Scientist: The target is a DUF3783 domain-containing protein from Pyrococcus, possibly just one domain of it: MRILAIGFSDSEVEKLRELVGDVVCIPEYCKDLVVEEIIQRDSLEGRCDWHFQRFIIIHGASSEEIKKIIKTVKTAFNNVIFAVTTPISLTWRLEELLNELIREHQYFMAMKSFKLG

The starting nanobody, numbered sequentially like the target, is: QVQLVESGGGLVQAGGSLRLSCGASGTALIIDVMGWYRQASGKQRELVASISLDGTINYADSVKGRFTISRDNAKNTVYLQMNSLKPEDTAVYYCKAELLSLDIDGYYWGQGTQVTVSS

Predicted starting complex, target first:
């Protein structure tokens, strides 16, 4: 199991690690890499606060682990987009995945605002 | 965008069987609850069956023992095996997917698939 973090400061990553265990901080130079290549790296160096949006991407977790991670992270952080890796998304460049997650998130925000009037 | 595509509906004689499927392809967002609802002509939409990401299942009393819900989490696909069908099961069946990925509650509805059970 790997937990990838983007959009978190160094102190926030430290908090994430206290809450959910080993978290991989994804530096900006990874945005052009394929997600599977990022997952396979033993370590990455750099900061992950380069994105305005918070992301948590979960790889190789059970359904129970996924629900626990999301519930636990939400106790300390808001405005987080959670995703899992899939056989398809593993083949995407990271930037492509993040853009798609943002598009889906914005769709729901717009629909909620419209519905509420 | 998540789009739910239902399939497997149709016309069947009473006592027969159908298998519905619904896929939420094209998303990396996490879907918690997937379920089937139905709406007969002139009636309110009602829950038939639901299954959560962790495998928790709920059935409407009217379908217990005849219908079985299952889920393939890797494909974000939910199935409804409908056995011993009755004319009262005639309805448009809708798939619903409830998201876990977002700060706000979000869900999608499918377009629906017609199930008609002749006597």
């Amino acid at each position: 199991m790997r937990i990838l973090a983007i959009g978190f400061s160094d102190s926030e990553v430290e908090k994430l690690r206290e809450l959910v265990g080993d978290v991989v901080c994804i530096p900006e130079y990874c945005k052009d890499l394929v997600v599977e290549e990022i997952i396979q790296r033993d370590s990455l160096e750099g900061r992950c606060d380069w994105h305005f949006q918070r992301f948590i991407i979960i790889h190789g977790a059970s359904s129970e682990e996924i629900k626990k991670i999301i519930k636990t992270v939400k106790t300390a952080f808001n405005n987080v987009i959670f995703a899992v890796t899939t056989p398809i998304s593993l083949t995407w460049r990271l930037e492509e995945l993040l853009n798609e997650l943002i598009r889906e998130h914005q769709y729901f925000m717009a629909m909620k605002s419209f519905k509420l009037g | 965008q998540v789009q739910l595509v239902e399939s497997g509906g149709g016309l069947v004689q009473a006592g027969g069987s159908l298998r519905l499927s619904c896929g939420a392809s094209g998303t990396a967002l996490i879907i918690d609850v997937m379920g089937w609802y139905r709406q007969a002509s002139g009636k309110q939409r009602e829950l038939v069956a639901s299954i959560s990401l962790d495998g928790t299942i709920n059935y409407a009393d009217s379908v217990k023992g005849r219908f079985t819900i299952s889920r393939d989490n890797a494909k974000n696909t939910v199935y409804l095996q409908m056995n011993s069908l009755k004319p009262e099961d005639t309805a448009v069946y809708y798939c619903k997917a409830e998201l876990l990925s977002l700060d706000i509650d979000g869900y999608y509805w499918g377009q629906g698939t017609q199930v008609t059970v002749s006597s």

Where does it sit?

Colleague: CDR1 and CDR3 lie against the target's F82–V84 strand and the helices carrying I66, K67, I70, E104 and F108. CDR2 meets S63 and K67. All structures and binding effects here are predicted, not measured.

Scientist: Taking that design as the template, what does G106→P do in CDR3? The glycine only grazes target F108.

Colleague: It is predicted to be deleterious. The binder cannot be placed reliably, so contacts offer no explanation.

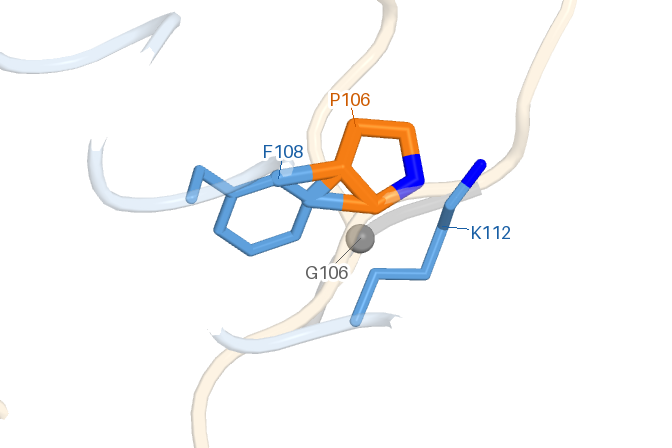
G106→P near target F108 and K112, with the old side chain gray, the new one orange and target residues blue. Throughout, dashed lines are the polar contacts of just the one model drawn; the text goes by what most predictions agree on, which may be fewer bonds.

Scientist: And D103→A? This CDR3 aspartate rests on target N78 and N79 and hydrogen-bonds to the N79 backbone.

Colleague: The modelled interaction gets weaker, and the pose is uncertain. Alanine's side chain cannot hydrogen-bond, which may be the cost.

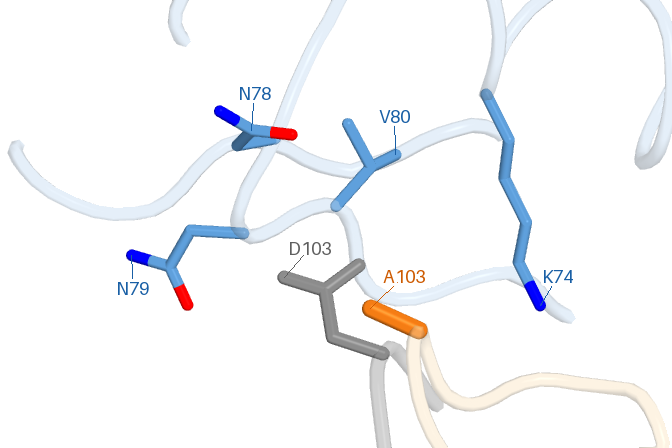
D103→A beside target K74, N78, N79 and V80.

Scientist: What about D54→A/L102→P/G106→A/Y107→D? Binder D54 forms a salt bridge with target K67. L102 contacts target H105 and F108, and its backbone bonds to K74. The other two brush F108.

Colleague: That candidate is far less likely to bind, by the model, and has no dependable pose. Losing a charge pair and stiffening CDR3 could both matter, but no edit is isolated.

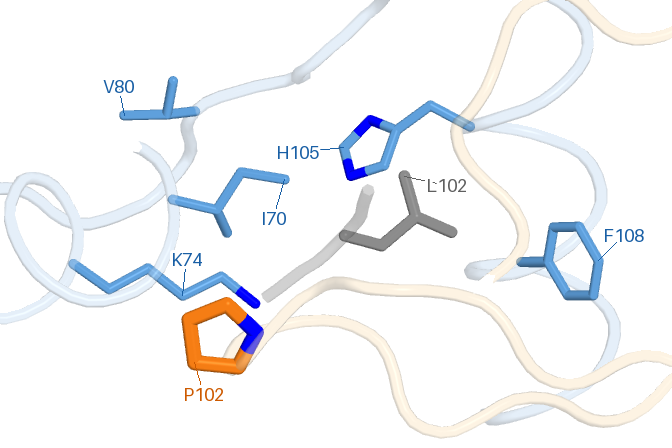
L102→P, with the variant laid onto the earlier pose, near target K74, H105 and F108.

Scientist: Then S101→G? The serine lies against target F82 and hydrogen-bonds to its backbone.

Colleague: The modelled interaction gets much stronger, and this becomes the template. The glycine backbone bonds to target K74, while binder L29 moves from target L101 to F108. Glycine may let the loop settle more comfortably.

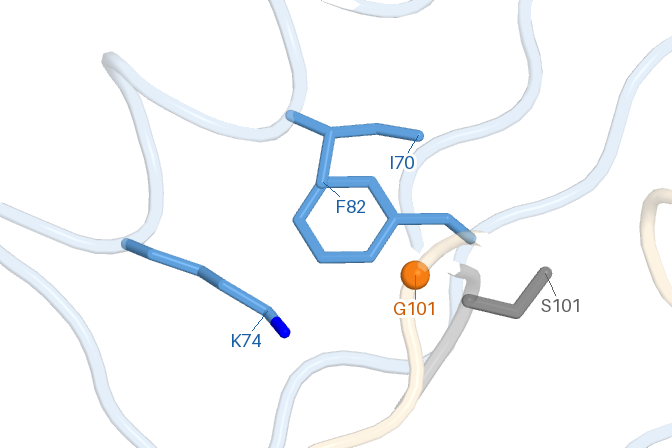
S101→G near target I70, K74 and F82.

Scientist: In CDR1, A28 now touches target E100 and L101, with a backbone bond to E104. What does A28→S do?

Colleague: It is predicted to be deleterious. Serine hydrogen-bonds to target S89 and pairs backbones with V84 in place of the old contacts. Those new bonds alone don't explain the result.

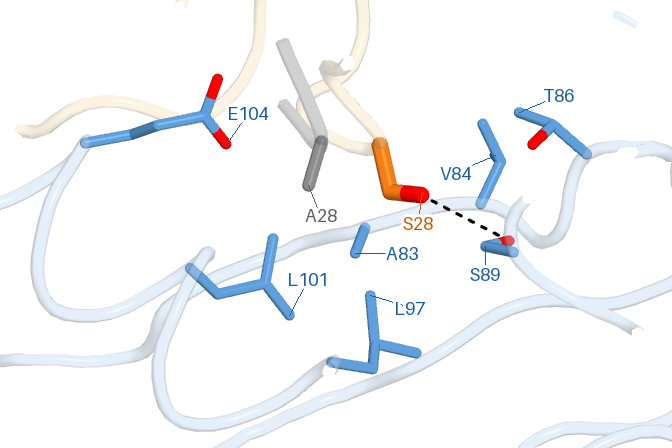
A28→S near target V84, S89, L101 and E104.

Scientist: And L102→F? The leucine leans on target F108, its backbone bonded to K74.

Colleague: Predicted to be about neutral, so the template stays. The pose shifts and the ring reaches target I81, E104, H105 and F108, but the K74 bond goes, as does binder T27's bond to E104. Gains and losses may cancel.

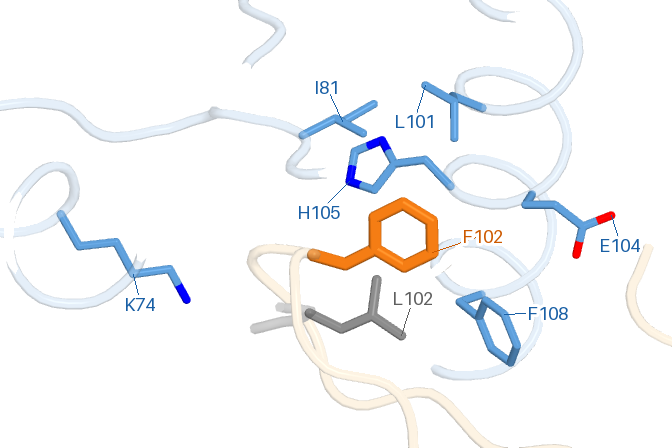
L102→F among target K74, I81, H105 and F108.

Scientist: How does I104→P fare? The isoleucine sits against target K112.

Colleague: The modelled interaction gets weaker. Proline only skims target F108 and M109, and binder L29 and L99 lose F108. In this loop, it seems to find little to rest on.

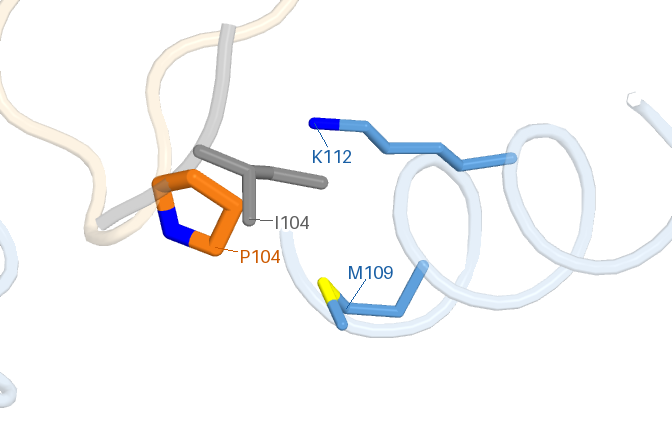
I104→P, with the old binder laid onto the new pose, near target M109 and K112.

Scientist: What of A28→S/N58→D/L102→F/G106→P together? A28 and L102 have the contacts just described, N58 has no lasting one, and G106 grazes target F108.

Colleague: This candidate is more likely to bind, by the model, and becomes the template. S28 bonds to target V84 and S89. F102 lies on H105 and F108 while keeping the K74 bond, P106 rests on F108, and D58 makes no stable contact. Three of these edits brought no predicted gain singly, so they may depend on their surroundings, but none can take the credit.

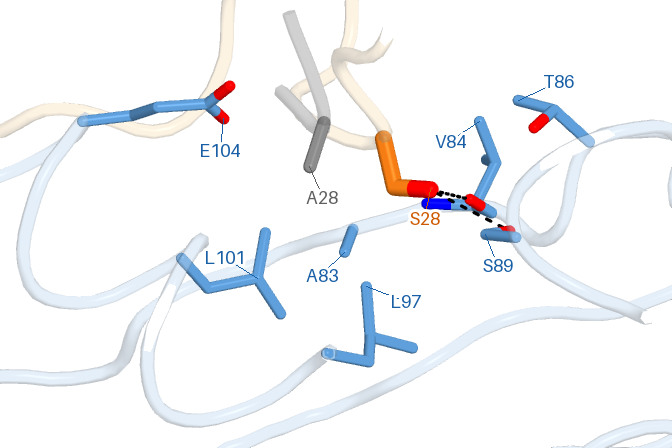
A28→S in the combined candidate, near target V84, S89 and L101.

Scientist: Next is S28→V/D54→E/D105→T/P106→R. In order, the old residues bond to target V84 and S89, pair with K67, brush K115 and rest on F108.

Colleague: Strongly deleterious in the prediction, with no trustworthy placement. Valine lacks serine's hydroxyl and arginine frees a constrained backbone, but the cause cannot be singled out.

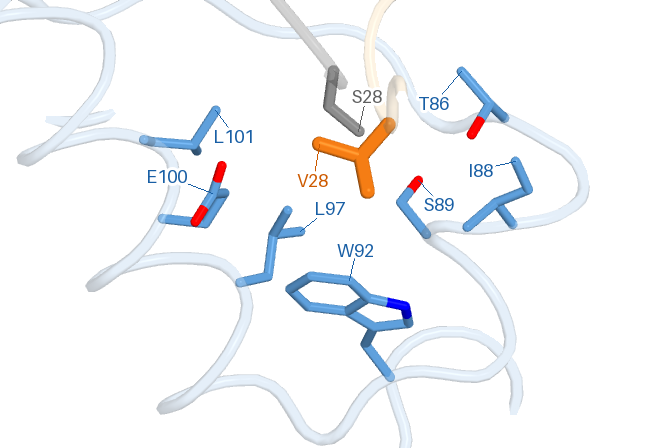
S28→V near target T86, S89, L97 and L101.

Scientist: And I30→L? This CDR1 isoleucine nestles among target I66, I70, F82, A83 and V84.

Colleague: The modelled interaction gets much weaker. Leucine keeps only I66 and V84, the pose moves, and binder S28 loses its side-chain bonds. The pocket apparently suits isoleucine's branching close to the backbone.

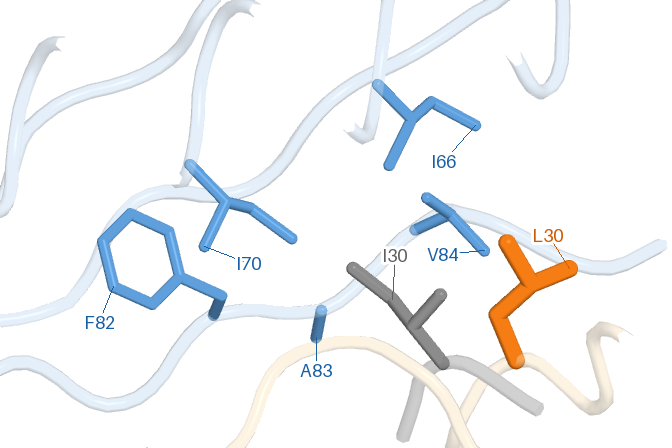
I30→L among target I66, I70, F82, A83 and V84.

Scientist: What about F102→Y, where the ring lies on target H105 and F108?

Colleague: It is far less likely to bind, by the model. Tyrosine gains a hydrogen bond to H105 but loses F108. Accommodating the hydroxyl probably costs more in nonpolar packing than the bond repays.

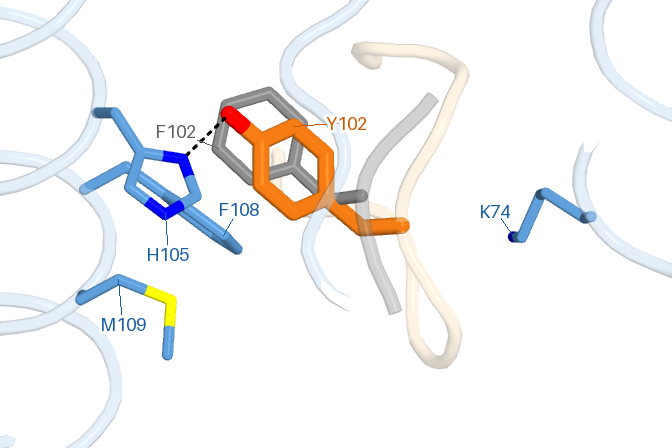
F102→Y near target K74, H105, F108 and M109.

Scientist: And T27→S/F102→Y/P106→Y/Y108→Q? Binder T27 bonds to target E104, and the other three all touch target F108.

Colleague: The predicted loss is large, and the pose is unresolved. F102→Y is costly alone and may suffice, so this says little about the others.

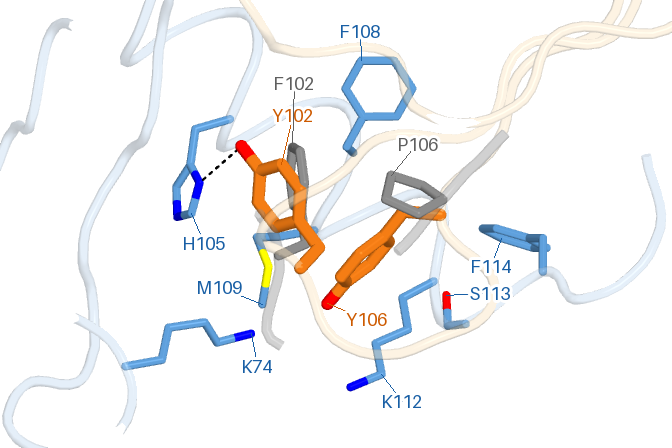
F102→Y and P106→Y near target H105, F108, M109 and F114.

Scientist: What does I104→P do on the current template, where the isoleucine just brushes target K115?

Colleague: Here it is predicted to be beneficial, and is carried forward. Proline rests on target F114, and binder Y108 gains target M111. With F102 and P106 now nearby, the loop may take a shape that suits another proline.

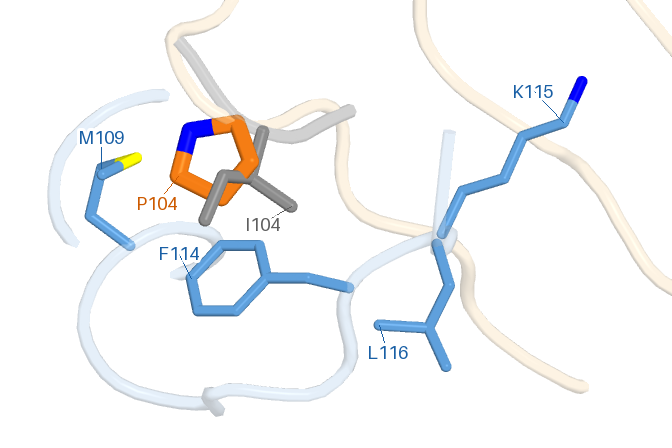
I104→P near target M109, F114, K115 and L116.

Scientist: Back in CDR1, L29 contacts target L101, E104 and F108. What about L29→Y?

Colleague: The modelled interaction gets much weaker. Tyrosine adds target I81, H105 and a bond to the L101 backbone, while binder Q1 loses its bond to target E100. The longer contact list doesn't explain the drop; the ring may crowd the site.

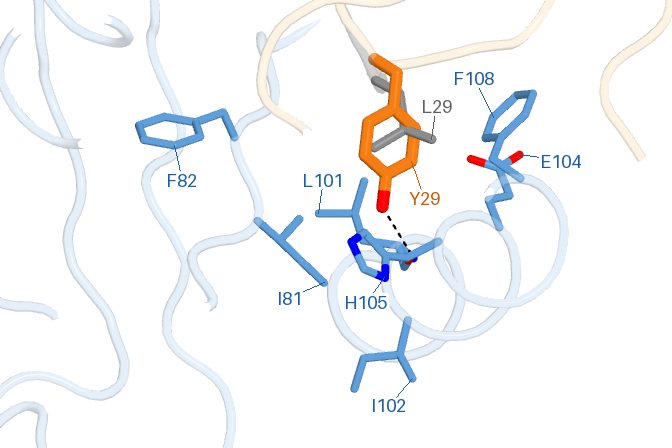
L29→Y among target I81, L101, E104, H105 and F108.

Scientist: And P106→M? The proline now touches target F108 and F114.

Colleague: Markedly deleterious, the model predicts. Methionine keeps F108 but swaps F114 for K112. Binder P104 also leaves F114, and binder E98 loses its salt bridge to K115. Proline probably holds this version of the loop in shape.

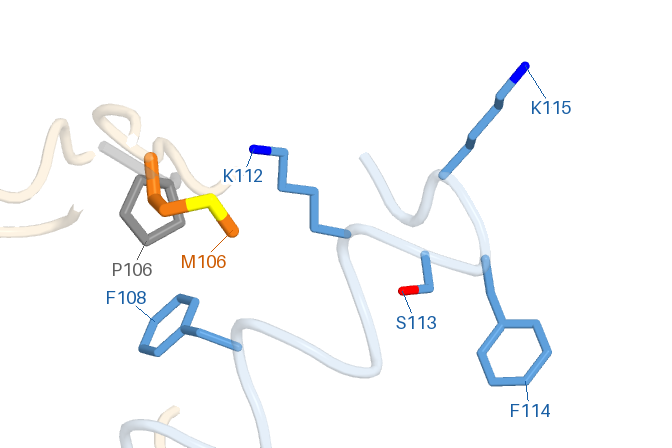
P106→M near target F108, K112, F114 and K115.

Scientist: What about D105→F? The aspartate pairs its backbone with that of target K115.

Colleague: The candidate is much less likely to bind, by the model. That pairing disappears, the ring hardly reaches target F108, and binder I30 and Y108 lose target I70 and M111, respectively. A bulky nonpolar group may disturb the turn.

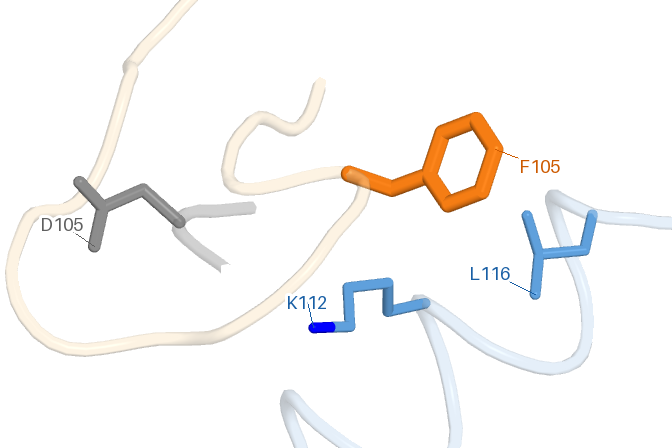
D105→F, with the old binder laid onto the new pose, near target K112 and L116.

Scientist: And Y107→F? The binder's tyrosine lies along target S113, F114 and K115, pairing backbones with S113.

Colleague: The modelled interaction is essentially unchanged, and the template keeps tyrosine. Phenylalanine makes the same contacts, so the hydroxyl seems dispensable.

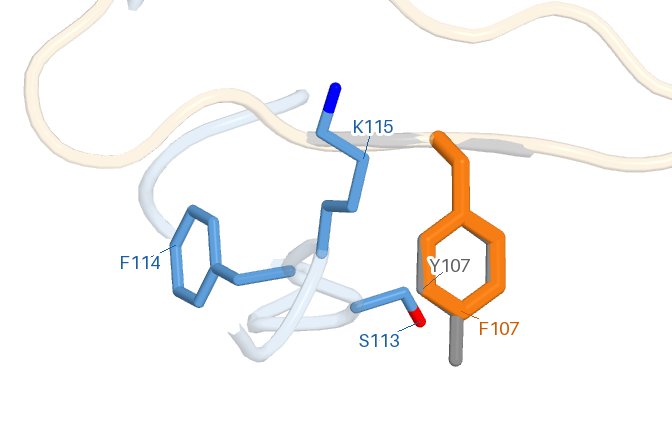
Y107→F beside target S113, F114 and K115.

Scientist: Which design comes out best?

Colleague: The one carrying A28→S/N58→D/S101→G/L102→F/I104→P/G106→P. It has a confident modelled interface and is far more likely than the start to bind, by the model: QVQLVESGGGLVQAGGSLRLSCGASGTSLIIDVMGWYRQASGKQRELVASISLDGTIDYADSVKGRFTISRDNAKNTVYLQMNSLKPEDTAVYYCKAELLGFDPDPYYWGQGTQVTVSS

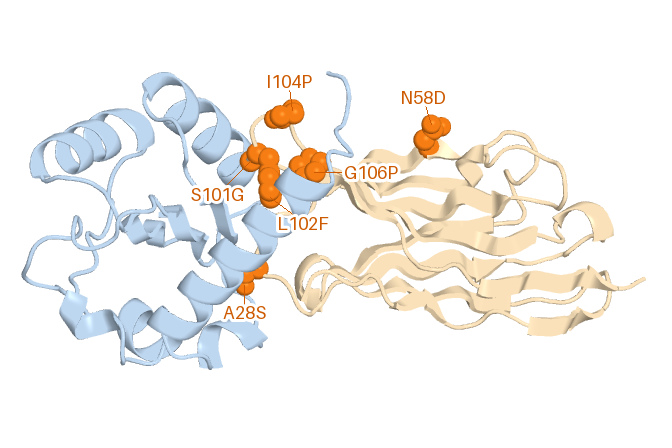
The final complex, target pale blue and binder pale orange, with side chains that differ from the start as orange spheres.

Scientist: So what does this target want from a binder?

Colleague: The predictions favor closely fitted nonpolar side chains. Binder I30 fills the pocket between target I66, I70 and the F82–V84 strand. Binder L29, L99, F102, P106 and Y108 gather around target F108, while P104, P106 and the ring at binder 107 cover target F114. CDR3 does best with glycine at 101 and, in the final loop, prolines at 104 and 106.

Polar contacts border these patches, though most are not tested singly. Binder D32 and D54 pair with target K67, E98 with K115, T27 with E104, and S28 with V84 and S89. The backbones of binder D105 and Y107 bond to target K115 and S113.

The predictions argue against leucine at binder 30, tyrosine at 29 or 102, phenylalanine at 105 and methionine at 106. They favor fit over extra contacts, and an edit that is deleterious on one template can be beneficial on another.